The target is the head-tail adaptor protein from Deinococcus.

Target sequence: MTSVATVIDLVPGAVGVLGEPTAPSWAPREGTLPCASFPISRQGLERAQLLKVTATREVFLNPIPLNPSTTRLNVDGTTYAVKDSREWPQVTVVLAEEVN

Starting antibody Fv, numbered sequentially along each chain: VH: EVKLHQSGAELVNPGASVKISCKAPGYTSEIYYIEWVKQRPGHGLEWIGEINNQNGETNYNEKFKDKATFTADTSSNTAYMQLSSLTSDDSAVYYCAKGSFDYWGQGTTVTVSS VL: DIELTQSPSSMYASLGERVTITCKASQDVDILLNWFQQKPGKSPKTLIYHASKLMDGVPSRFSGSGSGQDYSLIISSLEFEDMGIYYCLQSDDDPVTFGGGTKLELK

In silico complex, binder last:
Amino acid sequence: MTSVATVIDLVPGAVGVLGEPTAPSWAPREGTLPCASFPISRQGLERAQLLKVTATREVFLNPIPLNPSTTRLNVDGTTYAVKDSREWPQVTVVLAEEVN
Amino acid sequence: EVKLHQSGAELVNPGASVKISCKAPGYTSEIYYIEWVKQRPGHGLEWIGEINNQNGETNYNEKFKDKATFTADTSSNTAYMQLSSLTSDDSAVYYCAKGSFDYWGQGTTVTVSS
Amino acid sequence: DIELTQSPSSMYASLGERVTITCKASQDVDILLNWFQQKPGKSPKTLIYHASKLMDGVPSRFSGSGSGQDYSLIISSLEFEDMGIYYCLQSDDDPVTFGGGTKLELK
């Protein structure tokens, strides 16, 4: 476990001074989490194909709930979209792809 | 339609080495694995291992870790398997396959002379 | 290692007959099971991936089903070109393993 991750959440936009809605933004959570990041395995590619998503990395974290639609991860300075998050009793496994 | 192209048949002496190539057609930017499989009568099909075409990362079946060595050349979209210290037990047809075994090569027959 | 047991090991069937071949895994392989055909002297040709998905160019008379440990390949109406050996393989857990094959011959 030689990598660190920061969870980045999509935060709803505030209401403007005139009552209008404003755009949501991506905000990092405080702190870092230990993780292991690897190029996607054959098994990971199979699961991405089943889910009809693209992914280039697998990231392993201590158990944590992550919602792909509202979560990104920054791992060692690189920001990834969360394409899938599977929770196991001892680990969360993320299929990830670099945000461009 | 999509076919992997393997190098030709090999007749080799015991104790020698052989290197088999497997060229995948198509896009070189795609991440995939090349799988290697051994087939001979009485032993069925055996998975030798795999190599990631992009970063060269390998995963070997424990049975073959001292027999096979995988390499890849991403610029030519070609994977290689070297078999070392050949014996008669290594005489077989060797296949490569792409990804989750969607596509197979034509096979390479290796014959180790007695 | 995950053992794949195919049944039957060989069979004879008539043209137009419905053929069913089974593959039982020693543990759940989560539909990561392929079926391929091999004719004498030829390379394998994948027919079905992810248990039930047909490869492009494979005739629609072929279908696959199953989940967990139990999988089937079905040929709805046998044709002459379907003679050969059929194998299952699982790619869920390493090492990748193969069934023993089912030889399909014309009656």
């Amino acid at each position: 476990m030689t990598s660190v991750a920061t969870v980045i959440d999509l935060v709803p936009g505030a209401v403007g001074v005139l009552g209008e809605p404003t755009a949501p933004s991506w905000a990092p959570r405080e702190g870092t989490l230990p993780c292991a990041s690897f190029p996607i395995s054959r098994q990971g590619l199979e699961r991405a194909q089943l889910l009809k998503v693209t992914a280039t990395r697998e990231v392993f974290l201590n158990p944590i709930p992550l919602n792909p639609s509202t979560t990104r991860l920054n791992v060692d300075g690189t920001t990834y979209a969360v394409k899938d998050s599977r929770e196991w009793p001892q680990v969360t496994v993320v299929l990830a792809e670099e945000v461009n | 339609e999509v076919k992997l192209h393997q190098s030709g048949a090999e007749l080799v002496n015991p104790g020698a080495s052989v290197k088999i190539s497997c060229k995948a057609p198509g896009y070189t930017s795609e991440i995939y694995y090349i799988e290697w499989v051994k087939q001979r009568p009485g032993h069925g099909l055996e998975w030798i291992g795999e190599i990631n075409n992009q970063n060269g990362e390998t995963n070997y079946n424990e049975k073959f870790k001292d027999k096979a060595t995988f390499t890849a050349d991403t610029s030519s979209n070609t994977a290689y398997m070297q078999l070392s210290s050949l014996t008669s037990d290594d005489s077989a047809v060797y296949y490569c396959a792409k990804g989750s075994f969607d596509y197979w090569g034509q096979g390479t027959t290796v014959t180790v002379s007695s | 290692d995950i053992e794949l047991t195919q049944s039957p090991s060989s069979m004879y069937a008539s043209l137009g007959e419905r053929v069913t071949i089974t593959c039982k895994a020693s543990q759940d392989v989560d539909i990561l099971l392929n079926w391929f055909q091999q004719k004498p002297g030829k390379s394998p040709k994948t027919l079905i991936y992810h248990a039930s998905k047909l490869m492009d160019g494979v005739p629609s008379r072929f279908s696959g089903s199953g989940s967990g440990q139990d999988y089937s390949l079905i040929i709805s109406s046998l044709e002459f070109e379907d003679m050969g050996i059929y194998y299952c393989l699982q790619s869920d857990d390493d090492p990748v393993t193969f069934g023993g094959g089912t030889k399909l011959e014309l009656k």

All structures and binding outcomes described here come from computation, and none has been measured.

The first candidate carries VH p.Ser100Arg in CDR-H3 and is predicted to bind far more weakly. VH Ser100 lies against the target's helical Glu46 and hydrogen-bonds to it. Arginine might seem a natural partner for glutamate, yet no reliable complex emerges, perhaps because its charge comes too near the target's Arg42.

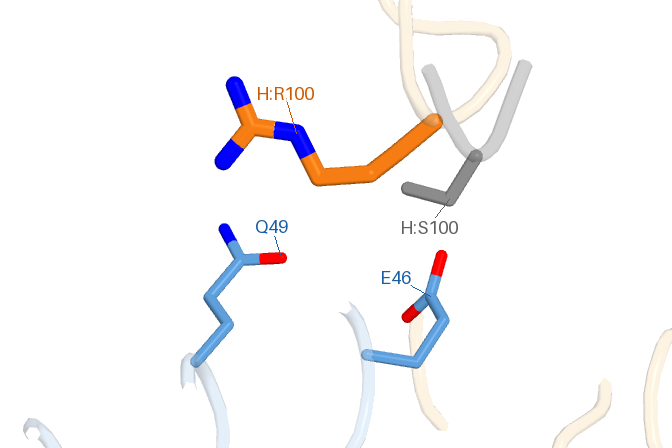
VH p.Ser100Arg is overlaid on the parent's pose beside target Glu46 and Gln49, with the old side chain gray, the new one orange and target residues blue. Throughout, dashed lines are the polar contacts of just the one model drawn; a bond that most other predictions lack is treated as absent in the text.

With VL p.Asp92Asn and p.Asp93Trp together in CDR-L3, the design is predicted to bind better. VL Asp92 forms a salt bridge with target Arg47, whereas asparagine only grazes target Gln43. Neither residue at VL 93 makes a lasting contact. The contacts do not explain the gain, and neither change can be credited alone. Both enter the parent sequence.

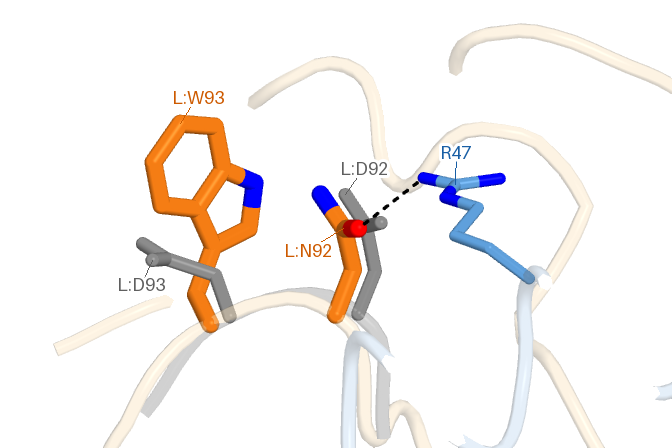
VL p.Asp92Asn and p.Asp93Trp are shown with target Arg47.

VH p.Tyr32Arg, in CDR-H1, is predicted to bind much worse. The tyrosine only brushes target Leu45, yet the arginine variant has no dependable pose. So light a contact hardly explains the loss; the ring may instead support the shape of its own loop.

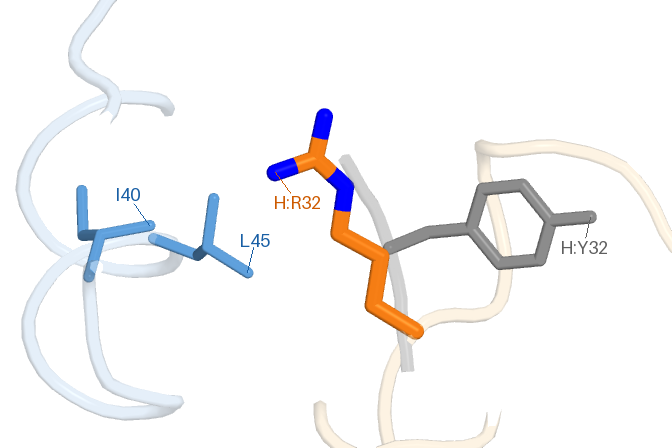
VH p.Tyr32Arg is shown near target Ile40 and Leu45.

For VH p.Ser100Thr, predicted binding is about the same. Threonine still rests against target Glu46, but the serine's hydrogen bond is gone, which suggests that this bond is dispensable. The parent sequence keeps serine.

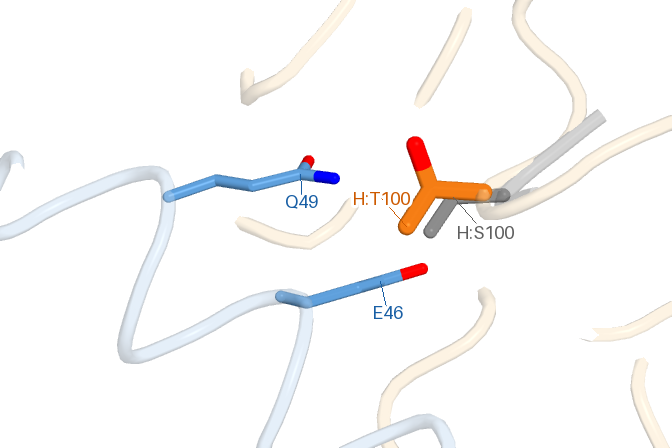
VH p.Ser100Thr is shown with target Glu46 and Gln49.

A candidate with VH p.Glu50Trp in CDR-H2 is predicted to bind far more weakly. VH Glu50 lies along the target's Arg42 and forms a salt bridge with it. Tryptophan removes the complementary charge and adds a bulky ring, either of which could explain why no convincing complex is found.

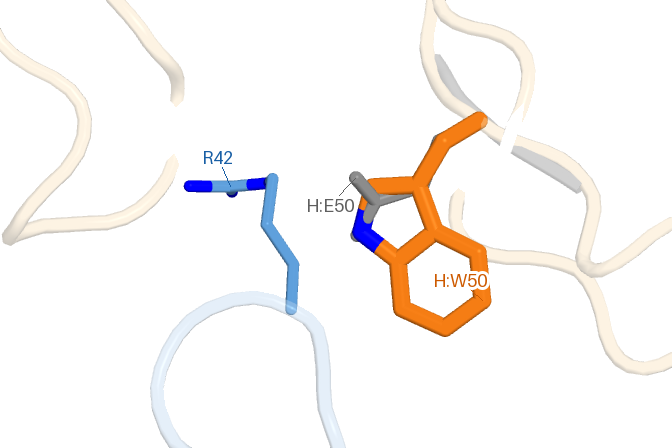
VH p.Glu50Trp is overlaid on the parent's pose beside target Arg42.

Pairing VH p.Tyr32Val with VL p.Asp30Arg gives a design predicted to bind much worse. It has no trustworthy pose. In CDR-L1, VL Asp30 forms a salt bridge with target Arg47, so reversing its charge could create repulsion. However, VH 32 again loses its ring, and the two effects cannot be separated.

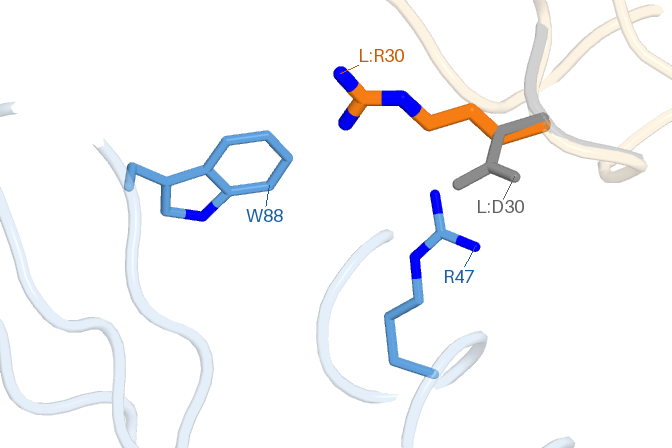
VL p.Asp30Arg is overlaid on the parent's pose near target Arg47 and Trp88.

VH p.Tyr33Phe, in CDR-H1, is predicted to bind more tightly. The tyrosine packs against target Ser41, Arg42 and Leu45, where a loop meets a helix, and hydrogen-bonds to the backbone of target Ile40. Phenylalanine gives up that bond but keeps the packing. The ring seems to be what matters, and the hydroxyl may not repay the cost of shedding its water. The change joins the parent sequence.

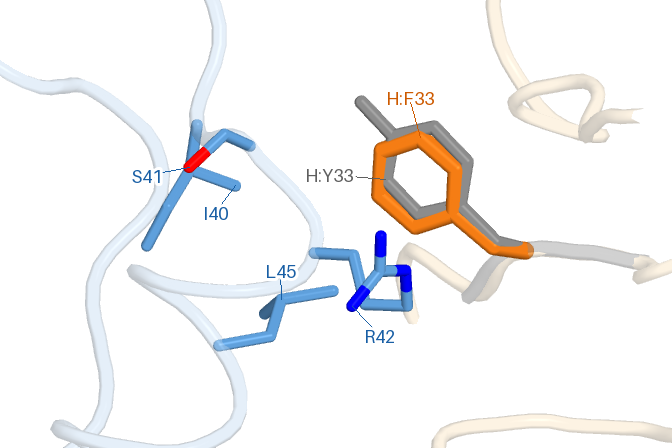
VH p.Tyr33Phe is shown with target Ile40, Ser41, Arg42 and Leu45.

Predicted binding hardly moves with VH p.Gly99Asp in CDR-H3. The glycine makes only glancing contact with target Arg42, and the aspartate with target Glu46. The added charge finds no salt bridge, and glycine stays.

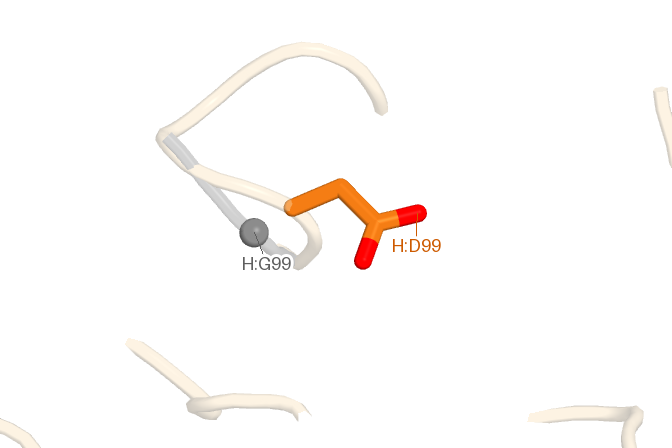
VH p.Gly99Asp is shown with no target residue close enough to draw.

The candidate bearing VL p.Leu32Pro in CDR-L1 is predicted to bind far worse. The leucine sits against target Glu46 and Arg47, while the proline variant yields no reliable pose. Proline has less reach and constrains the backbone, so it may both remove packing and distort the loop.

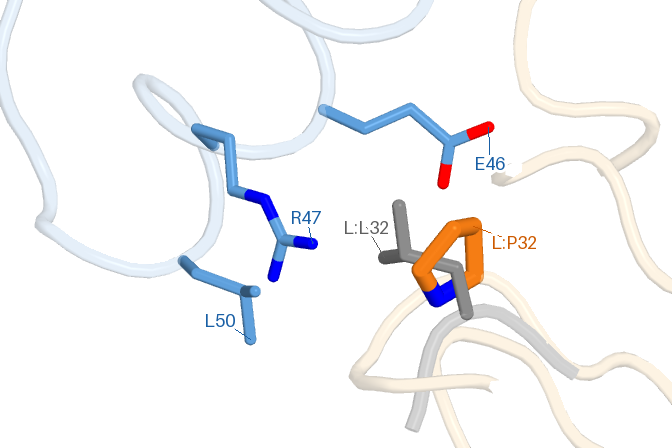
VL p.Leu32Pro is overlaid on the parent's pose near target Glu46, Arg47 and Leu50.

With VH p.Phe33Thr, the design is predicted to bind much more weakly. Where phenylalanine covers target Ser41, Arg42 and Leu45, the small threonine scarcely reaches the latter two. The hydrogen bonds from VH Ser100 and VL His50 to target Glu46 also disappear, suggesting that the ring helps seat the whole helix.

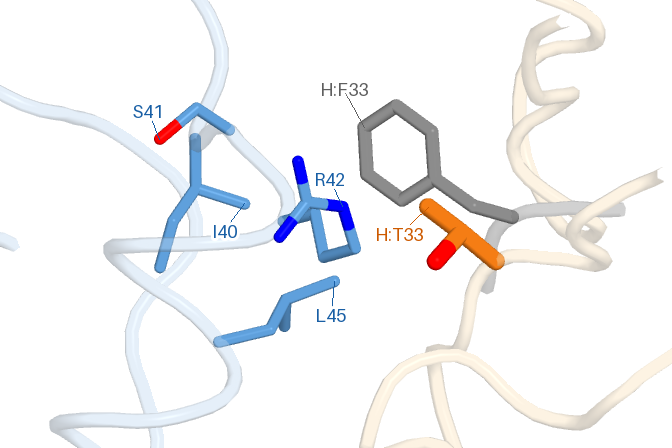
VH p.Phe33Thr is shown with target Ile40, Ser41, Arg42 and Leu45.

Next comes VH p.Asp102Arg in CDR-H3, which is predicted to bind better. The aspartate has no persistent contact with the target. Arginine forms a salt bridge with target Glu46 and a hydrogen bond with target Gln49, while VH Ser100 loses its hydrogen bond to that glutamate. A long, positive side chain appears to suit this acidic and polar part of the helix. The parent sequence now includes it.

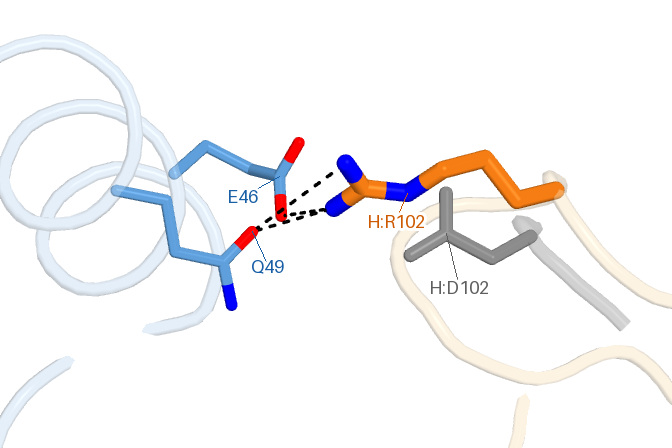
VH p.Asp102Arg is shown with target Glu46 and Gln49.

Together, VH p.Asn55Asp in CDR-H2 and VL p.Met55Gln in CDR-L2 are predicted to bind more weakly. Either residue at VH 55 just brushes target Pro39, and neither at VL 55 holds a target contact. Elsewhere, VH Arg102 loses its bonds to target Glu46 and Gln49, while VL Ser91 gains a hydrogen bond to that glutamate. The effect may be indirect and cannot be assigned to one change.

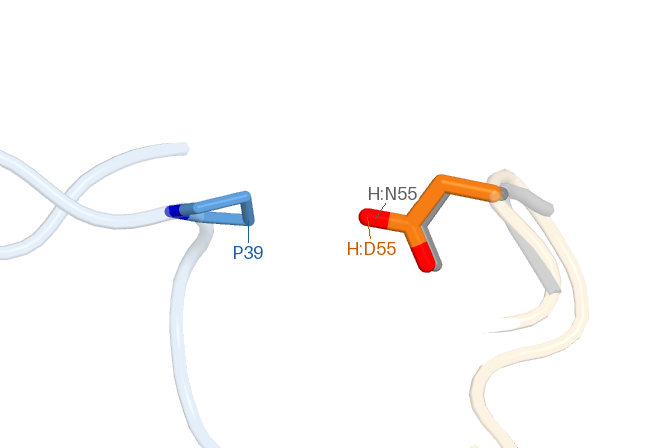
VH p.Asn55Asp is shown beside target Pro39.

VH p.Ser100Phe is predicted to bind about as well as the parent sequence. Serine now packs against target Arg42 and Glu46, and the ring extends this to target Leu45 and Gln49. Neighboring contacts shift, with VL Ser91 gaining a hydrogen bond to target Glu46 and VH Arg102 losing both its bonds. Gains and losses may cancel, and serine stays. Since a ring fits, size alone is unlikely to explain the earlier result with arginine here.

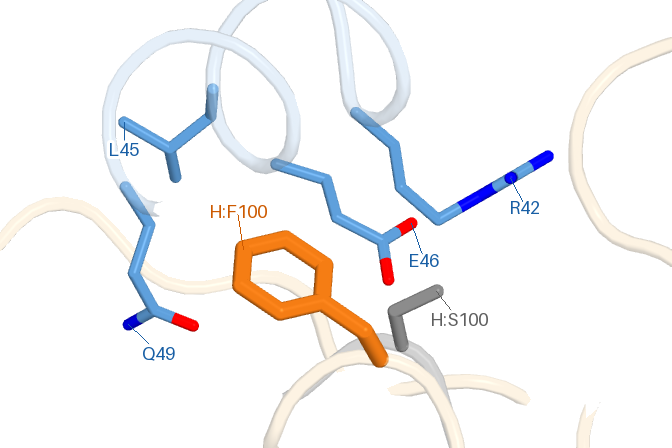
VH p.Ser100Phe is shown with target Arg42, Leu45, Glu46 and Gln49.

A candidate combining VH p.Glu50Lys and p.Arg102Pro is predicted to bind far worse. No credible pose is found. Lysine puts a positive charge where glutamate paired with target Arg42, and proline cannot reproduce the arginine's bonds to target Glu46 and Gln49. Either could be responsible.

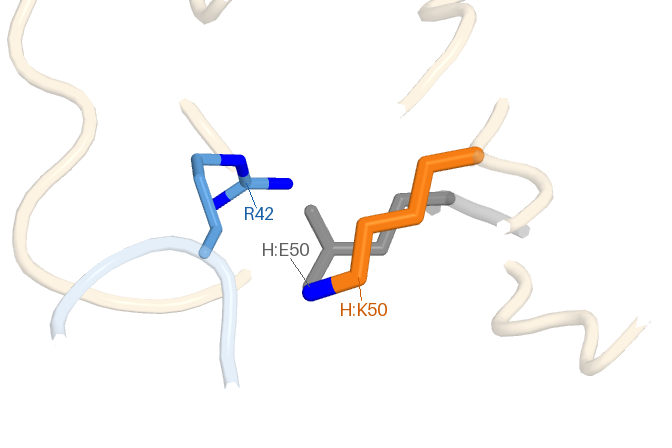
VH p.Glu50Lys is shown with target Arg42.

Under VL p.Leu32Phe, predicted binding is essentially unchanged. In the current parent sequence the leucine contacts target Glu46, and phenylalanine reaches target Arg47 as well, while VL Asn92 loses a backbone hydrogen bond to target Gln43. The site seems to accept either large hydrophobic side chain, and leucine is retained.

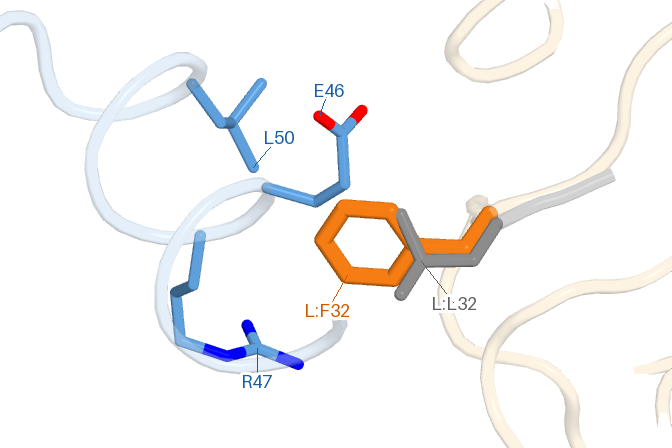
VL p.Leu32Phe is shown with target Glu46, Arg47 and Leu50.

VL p.His50Met, in CDR-L2, is predicted to bind worse. Histidine hydrogen-bonds to target Glu46 and lies against target Leu50. Methionine touches both but cannot supply the bond, and VL Ile31 loses its contact with that leucine. This position appears to need a polar group as well as packing.

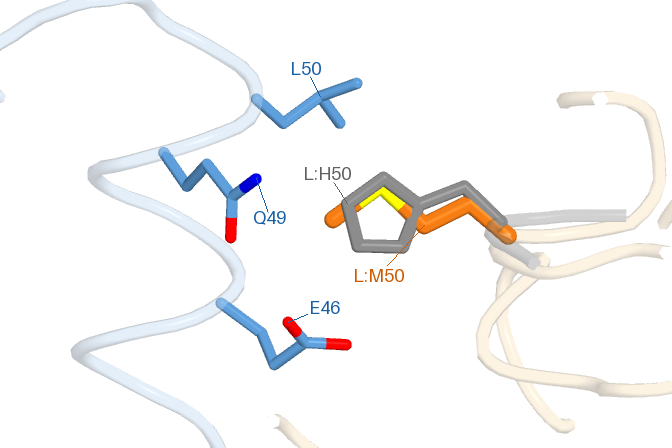
VL p.His50Met is shown with target Glu46, Gln49 and Leu50.

With VH p.Glu50Tyr and p.Asn55Met, the design is predicted to bind far more weakly. Tyrosine still lies against target Arg42 but forms no salt bridge, while methionine makes fuller contact with target Pro39 than asparagine does. VH Arg102 also loses its salt bridge with target Glu46. The missing charge at VH 50 is a plausible cause, though the pair does not isolate it.

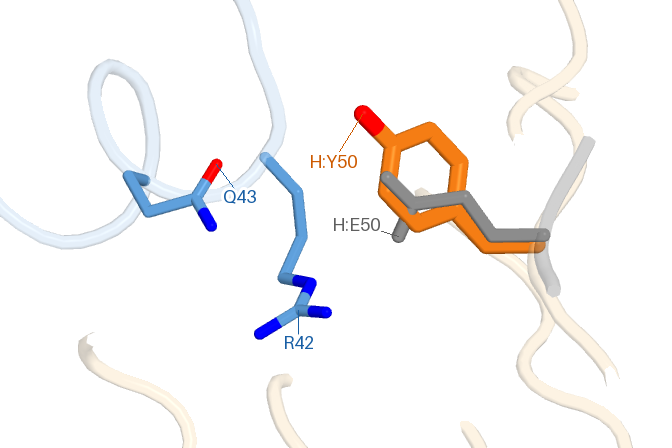
VH p.Glu50Tyr is shown with target Arg42 and Gln43.

The CDR-H2 pair VH p.Glu50Gly and p.Glu57Trp is predicted to bind much worse. Glycine loses all steady contact with target Arg42, and tryptophan rests on target Pro39 as the glutamate at VH 57 does. The salt bridge from VH Arg102 again disappears. Despite the accompanying changes, the pattern at VH 50 is consistent: aromatic, positive and tiny replacements all fare poorly, pointing to the lost negative charge.

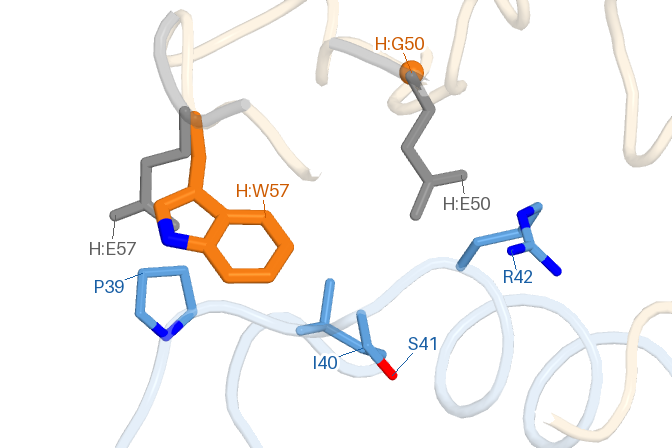
VH p.Glu50Gly and p.Glu57Trp are shown with target Pro39, Ile40, Ser41 and Arg42.

The best design overall carries VH p.Tyr33Phe and p.Asp102Arg with VL p.Asp92Asn and p.Asp93Trp. It is predicted to bind far more tightly than the starting antibody, with moderate confidence in the modelled interface.

Final sequence: VH: EVKLHQSGAELVNPGASVKISCKAPGYTSEIYFIEWVKQRPGHGLEWIGEINNQNGETNYNEKFKDKATFTADTSSNTAYMQLSSLTSDDSAVYYCAKGSFRYWGQGTTVTVSS VL: DIELTQSPSSMYASLGERVTITCKASQDVDILLNWFQQKPGKSPKTLIYHASKLMDGVPSRFSGSGSGQDYSLIISSLEFEDMGIYYCLQSNWDPVTFGGGTKLELK

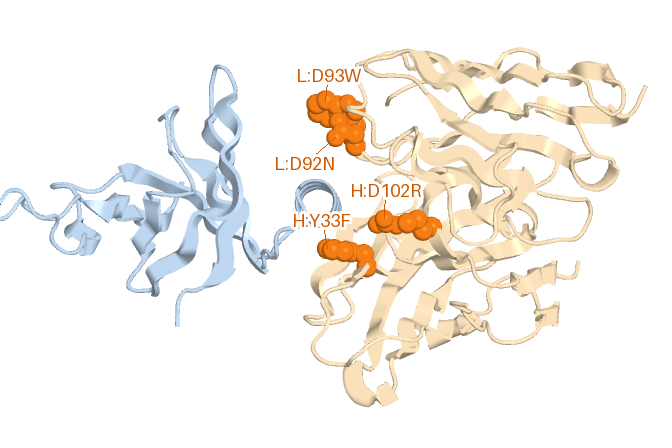
The final complex has the target in pale blue and the binder in pale orange, with side chains that differ from the start as orange spheres.

The predictions favor a binder that grips the target's helix from Arg42 to Leu50. Target Arg42 calls for acidic partners: VH Glu50 has the strongest support, while VH Glu35 and VL Asp94 also form salt bridges with it but were never varied. Beside it, VH 33 needs an aromatic ring over target Ser41, Arg42 and Leu45, with phenylalanine preferred. Further along, target Glu46 suits a positive side chain at VH 102, which also reaches target Gln49, and a hydrogen-bonding histidine at VL 50.

There is more latitude at VL 32, which takes leucine or phenylalanine, and at VH 100, which takes serine, threonine or phenylalanine, although extra packing brings no predicted gain. The VL Asn92 and Trp93 pair is favored for reasons the contacts leave open. The predictions argue against removing the acid at VH 50, shrinking VH 33, replacing VH Tyr32 or VL His50, and placing proline at VL 32 or arginine at VH 100.